# Side-chain replacements in a minibinder against a Xanthomonas dehydrogenase-like protein

The target was an MDR/zinc-dependent alcohol dehydrogenase-like family protein from Xanthomonas euvesicatoria.

Target sequence: MFAVYAKEANVDDPLASVVVGERPEPILQEGWVRVKVTHASLNRHDIFTLRGMTSQEQPIPFPMILGNDAAGVLEDGTPVVLYPVLGSDDWKGDETLDPHWHVISELVPGTMADYVAVPKRNAVPIPHGLSPLHASLLGTRGSRPIARSLPNHG

Starting binder: MKILHDLRRLSPDDIRELVAFVRILQEADPKNERQQIIVFVAEPNEDLKKIPNIEVIKLPRTLP

Modelled complex:
């Protein structure tokens, strides 16, 4: 599938690691859904990824599809916007309280591709009358909790 | 798909880096066969004007 991805980390020239090309389609985990991406956003988090910078203990699994915000459609045609914070599969509360929380494109493939796989609860239906473009712009601005992760936040 | 770049609230250094990113994306798909690139700015950007086949939209910084 079409994708914009980081092939490796490059501290000195992060944009040299950008590839506009092809990646495998996502493999669905149990309880995950496949979203056909119609809108994706780039932000500073993607530059950190290209530099190999992560708040996770695990290294970034390169090649990594970039992007943590998107709007798209489910297989049934339901329009959705993605909530970018992922918790553990068995976590029932707020994902930001899960000690193992992460963001799309840190440990799992990002949103800058034809398709993305996310837990069902992360694919939020767009309210009737709200455009996918407007919903994706709100998602871009809603990346505040992700961009404010502290290095010693653990 | 549409790839969106909101530059309205970024530092000058971050704007320069994301504009360079936009150029890389456009050069890799110069006929927009796979992607359409849309950039939101609060102020005109002369480097963006030099990039062909992208859509630049001016919006106020205060708009959500």
């Amino acid at each position: 599938m079409f994708a914009v991805y980081a092939k490796e980390a490059n501290v000195d020239d992060p944009l040299a690691s950008v590839v506009v090309g092809e990646r495998p389609e996502p493999i669905l985990q149990e309880g995950w859904v496949r979203v056909k991406v119609t809108h994706a956003s780039l932000n500073r988090h993607d530059i950190f990824t290209l530099r190999g910078m992560t708040s996770q203990e695990q290294p970034i699994p390169f090649p990594m599809i970039l992007g943590n915000d998107a709007a798209g459609v489910l297989e049934d045609g339901t329009p959705v916007v993605l909530y970018p914070v992922l918790g553990s599969d068995d976590w029932k509360g707020d994902e930001t309280l899960d000690p193992h929380w992460h963001v799309i494109s840190e440990l799992v493939p990002g949103t800058m591709a034809d398709y993305v796989a996310v837990p069902k609860r992360n694919a939020v239906p767009i309210p009737h009358g709200l455009s996918p473009l407007h919903a994706s712009l709100l998602g871009t601005r809603g990346s505040r909790p992700i961009a404010r992760s502290l290095p010693n936040h653990g | 798909m549409k790839i969106l770049h909101d530059l309205r609230r970024l530092s000058p250094d971050d704007i320069r880096e994301l504009v360079a990113f936009v150029r890389i994306l456009q050069e890799a798909d110069p006929k927009n066969e796979r992607q359409q690139i849309i950039v939101f700015v609060a102020e005109p950007n002369e480097d963006l004007k030099k990039i062909p086949n992208i859509e630049v939209i001016k919006l106020p910084r205060t708009l959500p």

All structures and all effects of sequence changes were inferred from computational predictions, not measured.

## Step 1

Changing the binder's arginine 34 to tyrosine and phenylalanine 40 to leucine lowered predicted affinity. Tyr34 stayed against target Phe2 but, being uncharged, lost the salt bridge to target Glu22. The smaller Leu40 still reached target Leu137. Neither replacement was isolated, and both were dropped.

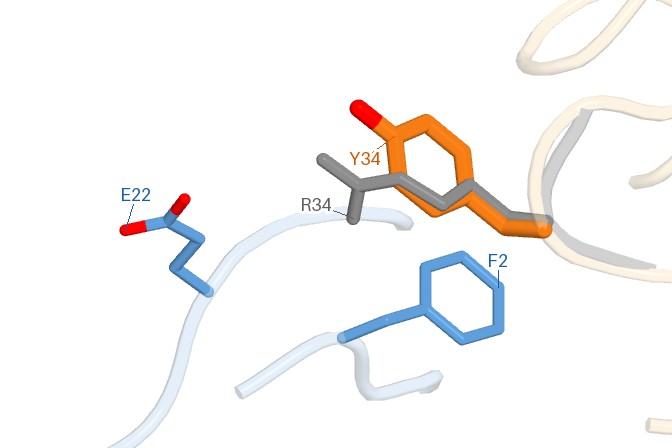
Arginine 34 to tyrosine near target Phe2 and Glu22, with the old side chain gray, the new one orange and target residues blue. Dashes in these pictures mark polar contacts in a single prediction; the text follows the consensus of the predictions, so the two can differ.

## Step 2

With glutamate 17 to tyrosine and alanine 28 to methionine, the binder underperformed the parent sequence in silico. Tyr17 traded a salt bridge with target Arg51 for contact with target Pro14, while Met28 reached target Val19 as well as Val20. Either larger side chain may have crowded the helix face.

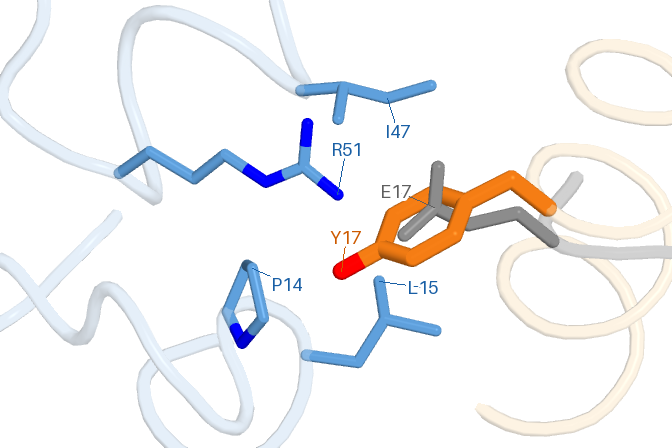
Glutamate 17 to tyrosine beside target Pro14, Ile47 and Arg51.

## Step 3

Isoleucine 3 to valine, leucine 4 to phenylalanine, glutamate 17 to alanine and phenylalanine 40 to leucine together left predicted affinity essentially unchanged. Contacts with the target's Leu42 were rearranged, and those with its Arg51 and Leu137 disappeared, suggesting that the Arg51 salt bridge was dispensable. The starting binder remained the parent sequence.

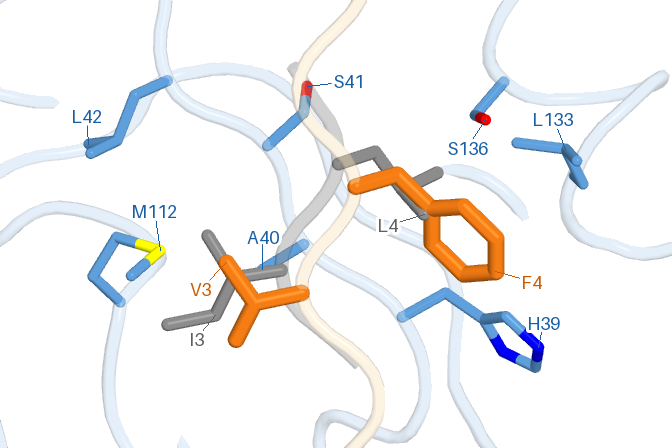
Leucine 4 to phenylalanine and isoleucine 3 to valine near target His39, Leu42, Met112 and Leu133.

## Step 4

Glutamate 17 to leucine and leucine 18 to histidine were predicted to stabilize the complex, and both were carried forward. Leu17 gave up the salt bridge and lay against target Leu15 and Ile47, while His18 moved from target Ile47 to Leu42. An aliphatic side chain at position 17 plausibly suited this hydrophobic patch better than a carboxylate.

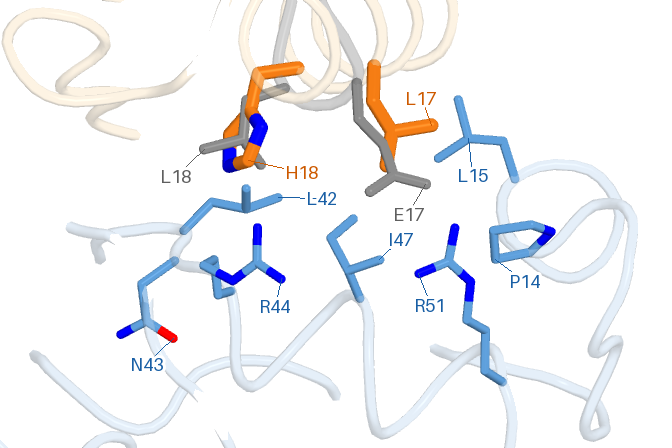
Glutamate 17 to leucine and leucine 18 to histidine among target Leu15, Leu42, Ile47 and Arg51.

## Step 5

Predicted affinity rose with alanine 28 to glycine and glutamine 35 to methionine, which joined the parent sequence. Gly28 only grazed target Val20, and Met35 offered target Phe2 a nonpolar partner in place of an amide. Binder Leu10 and His18 also met target Arg44, so the helix may have settled differently.

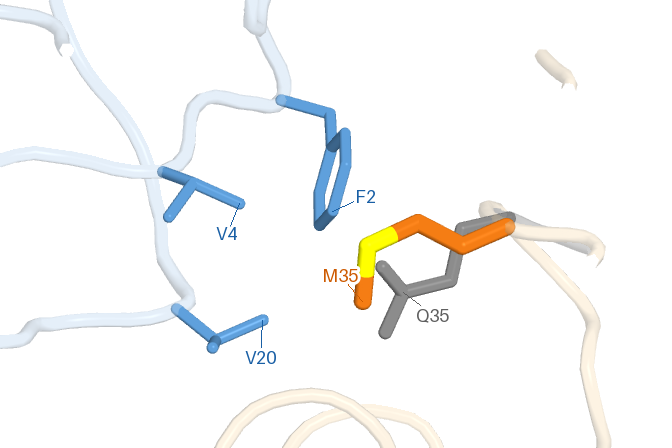
Glutamine 35 to methionine beside target Phe2, Val4 and Val20.

## Step 6

Leucine 4 to isoleucine with leucine 25 to lysine was predicted to destabilize the complex severely. Ile4 kept its backbone hydrogen bonds but left target Leu137. Lys25 lost target Leu42 and brought a charge next to target Val4, probably the costlier change on a hydrophobic surface.

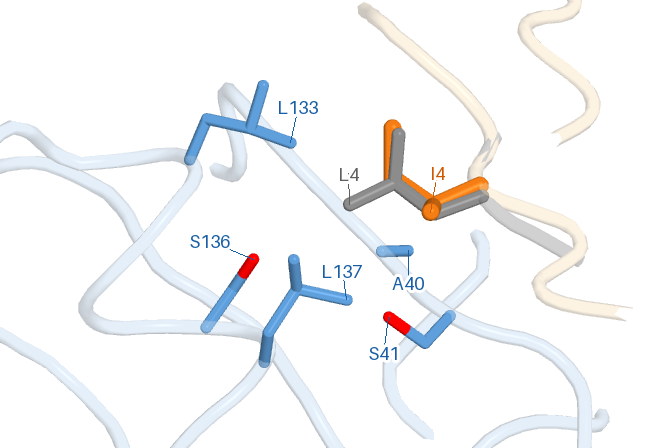
Leucine 4 to isoleucine near target Ser41, Leu133 and Leu137.

## Step 7

The variant carrying leucine 4 to valine and leucine 25 to isoleucine matched the parent sequence in silico and was not adopted. Val4 preserved the backbone pairing and contact with target Leu133 and Leu137; Ile25 still covered target Val4 and Leu42. This tolerance of branching strengthened the case against lysine in step 6.

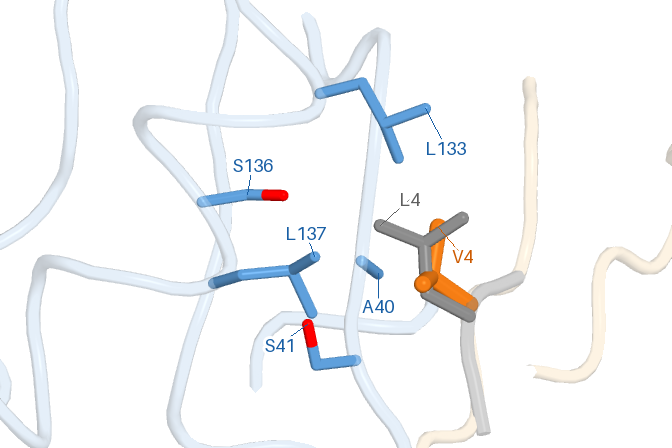
Leucine 4 to valine near target Ala40, Leu133 and Leu137.

## Step 8

Lysine 2 to arginine, aspartate 14 to asparagine, leucine 17 to phenylalanine and leucine 25 to isoleucine gave a lower predicted affinity. Arg2 and Ile25 kept their predecessors' contacts. Neutral Asn14 lost the salt bridge to target Arg44, and Phe17 extended to target Pro14, as tyrosine had. The lost charge or the added ring could have been responsible.

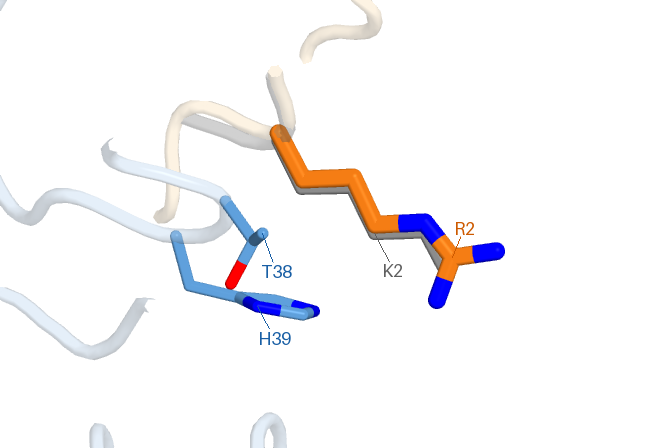
Lysine 2 to arginine beside target Thr38 and His39.

## Step 9

No clear change in predicted affinity followed lysine 2 to glutamine, leucine 4 to phenylalanine, isoleucine 24 to leucine and methionine 35 to tyrosine. Gln2 hydrogen-bonded to target His39, Phe4 exchanged target Leu137 for His39, and Tyr35 added target Val20. Leu24 kept the same partners. The backbone pairing survived, which may explain the tolerance. The parent sequence was retained.

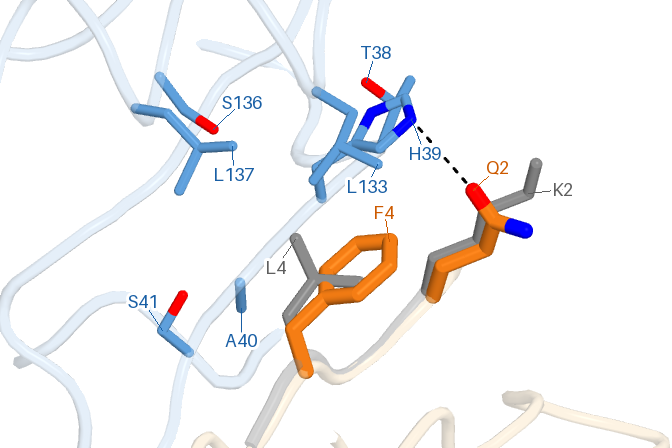
Leucine 4 to phenylalanine and lysine 2 to glutamine near target Thr38, His39 and Leu133.

## Step 10

Histidine 5 to leucine and arginine 34 to isoleucine had little effect in silico and were set aside. Leu5 touched target Leu42 without histidine's hydrogen bond to its backbone. Ile34 remained on target Phe2 but lost the salt bridges to target Glu22 and Asp114. These polar links appeared nonessential, so salt-bridge loss alone was unlikely to explain step 1.

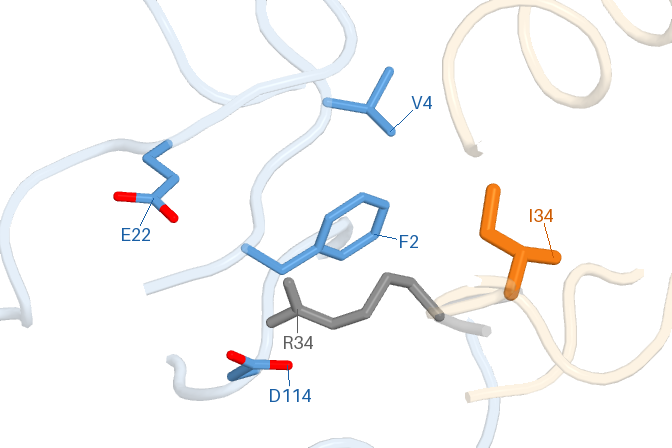
Arginine 34 to isoleucine near target Phe2, Glu22 and Asp114.

## Step 11

Histidine 18 to phenylalanine, paired with glycine 28 to lysine, underperformed in silico. Phe18 spread onto target Leu42 and Asn43, and Lys28 pressed on target Val20, while binder Leu10 left target Arg44. As in step 2, a long side chain at position 28 accompanied a decline, hinting at limited room.

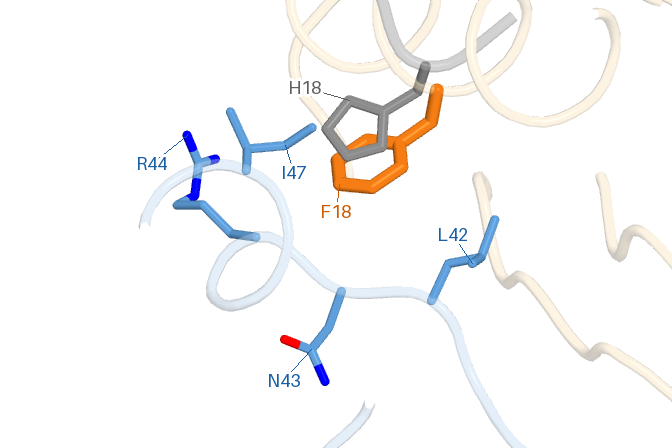
Histidine 18 to phenylalanine beside target Leu42, Asn43, Arg44 and Ile47.

## Step 12

Predicted affinity fell with leucine 25 to isoleucine and methionine 35 to glutamate. Ile25, tolerated in step 7, kept its contacts and added target Val20. The likelier cause was Glu35, which put a carboxylate against the nonpolar ring of target Phe2.

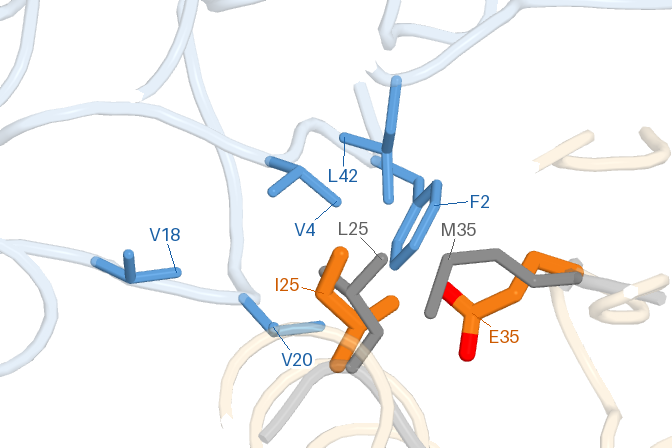
Leucine 25 to isoleucine and methionine 35 to glutamate near target Phe2, Val4, Val20 and Leu42.

## Step 13

Combining leucine 10 to tyrosine, glycine 28 to alanine, arginine 34 to methionine and proline 64 to valine left predicted stability about level. Tyr10 hydrogen-bonded to the backbone of target Arg44, Ala28 touched target Val20, and Val64 reached target Leu138. Met34 lost arginine's salt bridges. Gains and losses may have offset each other, and nothing was carried forward.

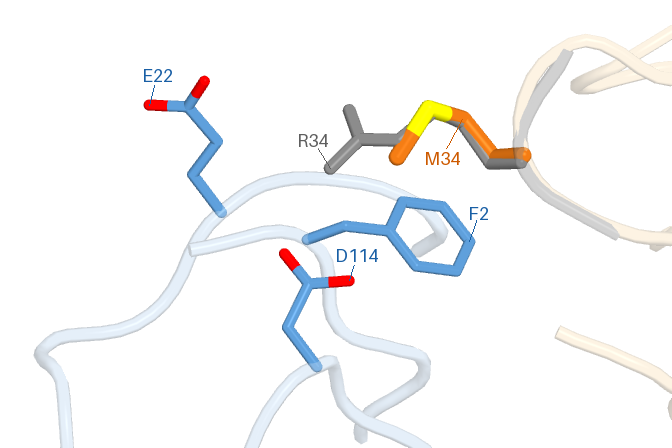
Arginine 34 to methionine near target Phe2, Glu22 and Asp114.

## Step 14

With leucine 4 to proline, arginine 8 to glutamate, glutamate 46 to proline and proline 64 to glutamine, predicted affinity dropped sharply. The binder took a different pose, and position 4 lost its backbone hydrogen bonds to target Ala40 and Leu42. Proline lacks an amide hydrogen and probably broke the strand pairing. The other replaced positions had no stable target contact before or after.

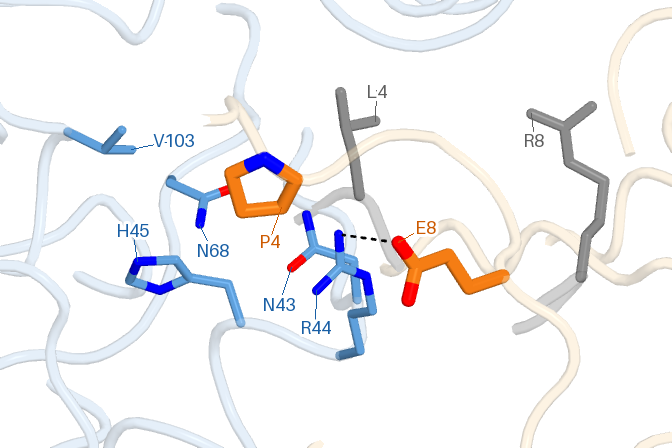
Leucine 4 to proline and arginine 8 to glutamate near target Asn43 and Arg44, with the old binder overlaid on the new pose.

## Step 15

Methionine 1 to phenylalanine with histidine 18 to serine performed much like the parent sequence in silico and was not kept. Phe1 added contact with target Val37 and Asp114, whereas the short Ser18 no longer reached target Arg44 or Ile47. One change may have compensated for the other.

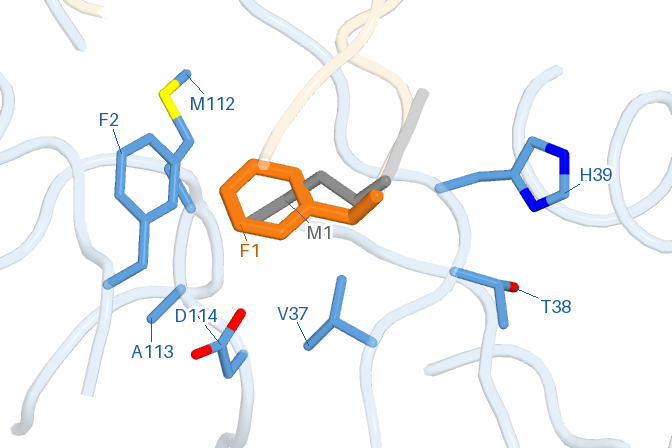
Methionine 1 to phenylalanine among target Phe2, Val37, Met112 and Asp114.

## Step 16

Aspartate 14 to proline and alanine 20 to leucine were predicted to destabilize the complex. Leu20 made fuller contact with target Leu15, but Pro14 lost the salt bridge to target Arg44 and may have disturbed the helix. Together with step 8, this suggested that the aspartate mattered.

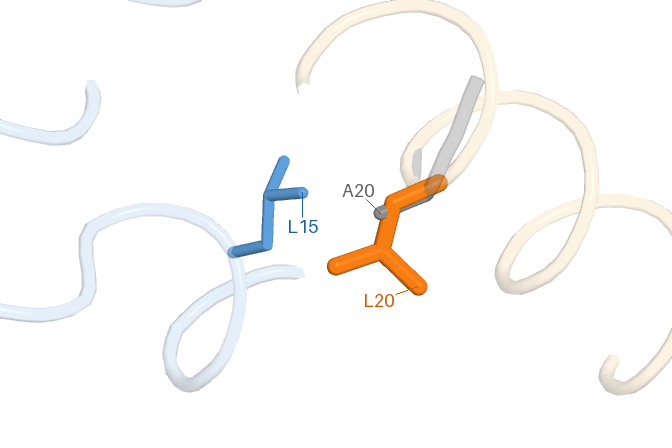
Alanine 20 to leucine beside target Leu15.

## Step 17

Histidine 5 to alanine, phenylalanine 21 to alanine, lysine 31 to asparagine and arginine 34 to histidine together outperformed the parent sequence in silico and were adopted. Of the target residues around the former Phe21 (Leu15, Val18, Leu42, Ile47 and Leu50), Ala21 retained only Leu42. Ala5 lost a hydrogen bond, His34 lost the salt bridges, and Asn31 stayed off the target. Binder His18 gained a hydrogen bond to the backbone of target Arg44, and binder Met35 reached target Val4. A closer fit was possible, but the contacts did not clearly explain the gain.

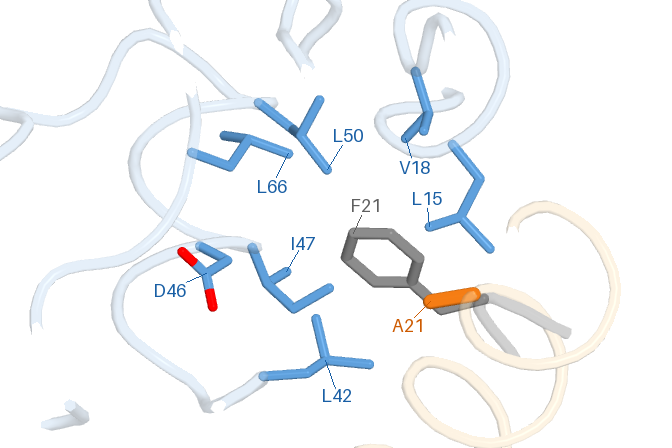
Phenylalanine 21 to alanine among target Leu15, Val18, Leu42, Ile47 and Leu50.

## Step 18

Alanine 21 to phenylalanine and histidine 34 to lysine made little difference to predicted affinity, and the parent sequence stood. Phe21 refilled its hydrophobic site and Lys34 stayed on target Phe2, while binder Met1, Ala5 and Met35 gave up contacts. Removing the ring was therefore unlikely to be the sole source of the previous gain.

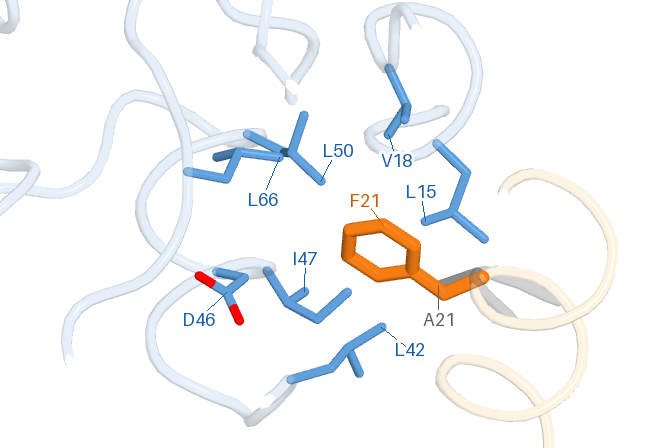
Alanine 21 to phenylalanine among target Leu15, Val18, Leu42, Ile47 and Leu50.

## Final design and target preferences

The best design, from step 17, also carried the replacements of steps 4 and 5. It far outperformed the starting binder in silico, with a confidently predicted interface.

Final binder: MKILADLRRLSPDDIRLHVAAVRILQEGDPNNEHMQIIVFVAEPNEDLKKIPNIEVIKLPRTLP

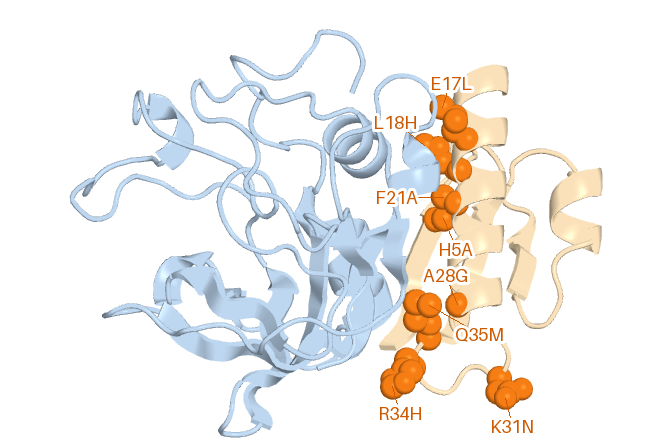
The final complex, with the target pale blue, the binder pale orange and side chains that differ from the start as orange spheres.

Because replacements were always combined, preferences at single positions remained inferences. The predictions favored an intact binder strand, with positions 2 and 4 pairing to the backbone of target Thr38, Ala40 and Leu42. They favored hydrophobic side chains at binder position 1 (against target Phe2 and Met112), 4 (Leu133 and Leu137), 24 (Leu15 and Val18), 25 (Val4) and 35 (Phe2). Around target Arg44, they favored binder Asp14 for its salt bridge, with His18 alongside. Binder position 17 did best as leucine and position 28 as glycine or alanine, while position 21 accepted alanine or phenylalanine and position 34 needed no charge.

The predictions argued against proline at binder position 4, lysine at 25, glutamate at 35, aromatic rings at 17, long side chains at 28 and loss of the acid at 14.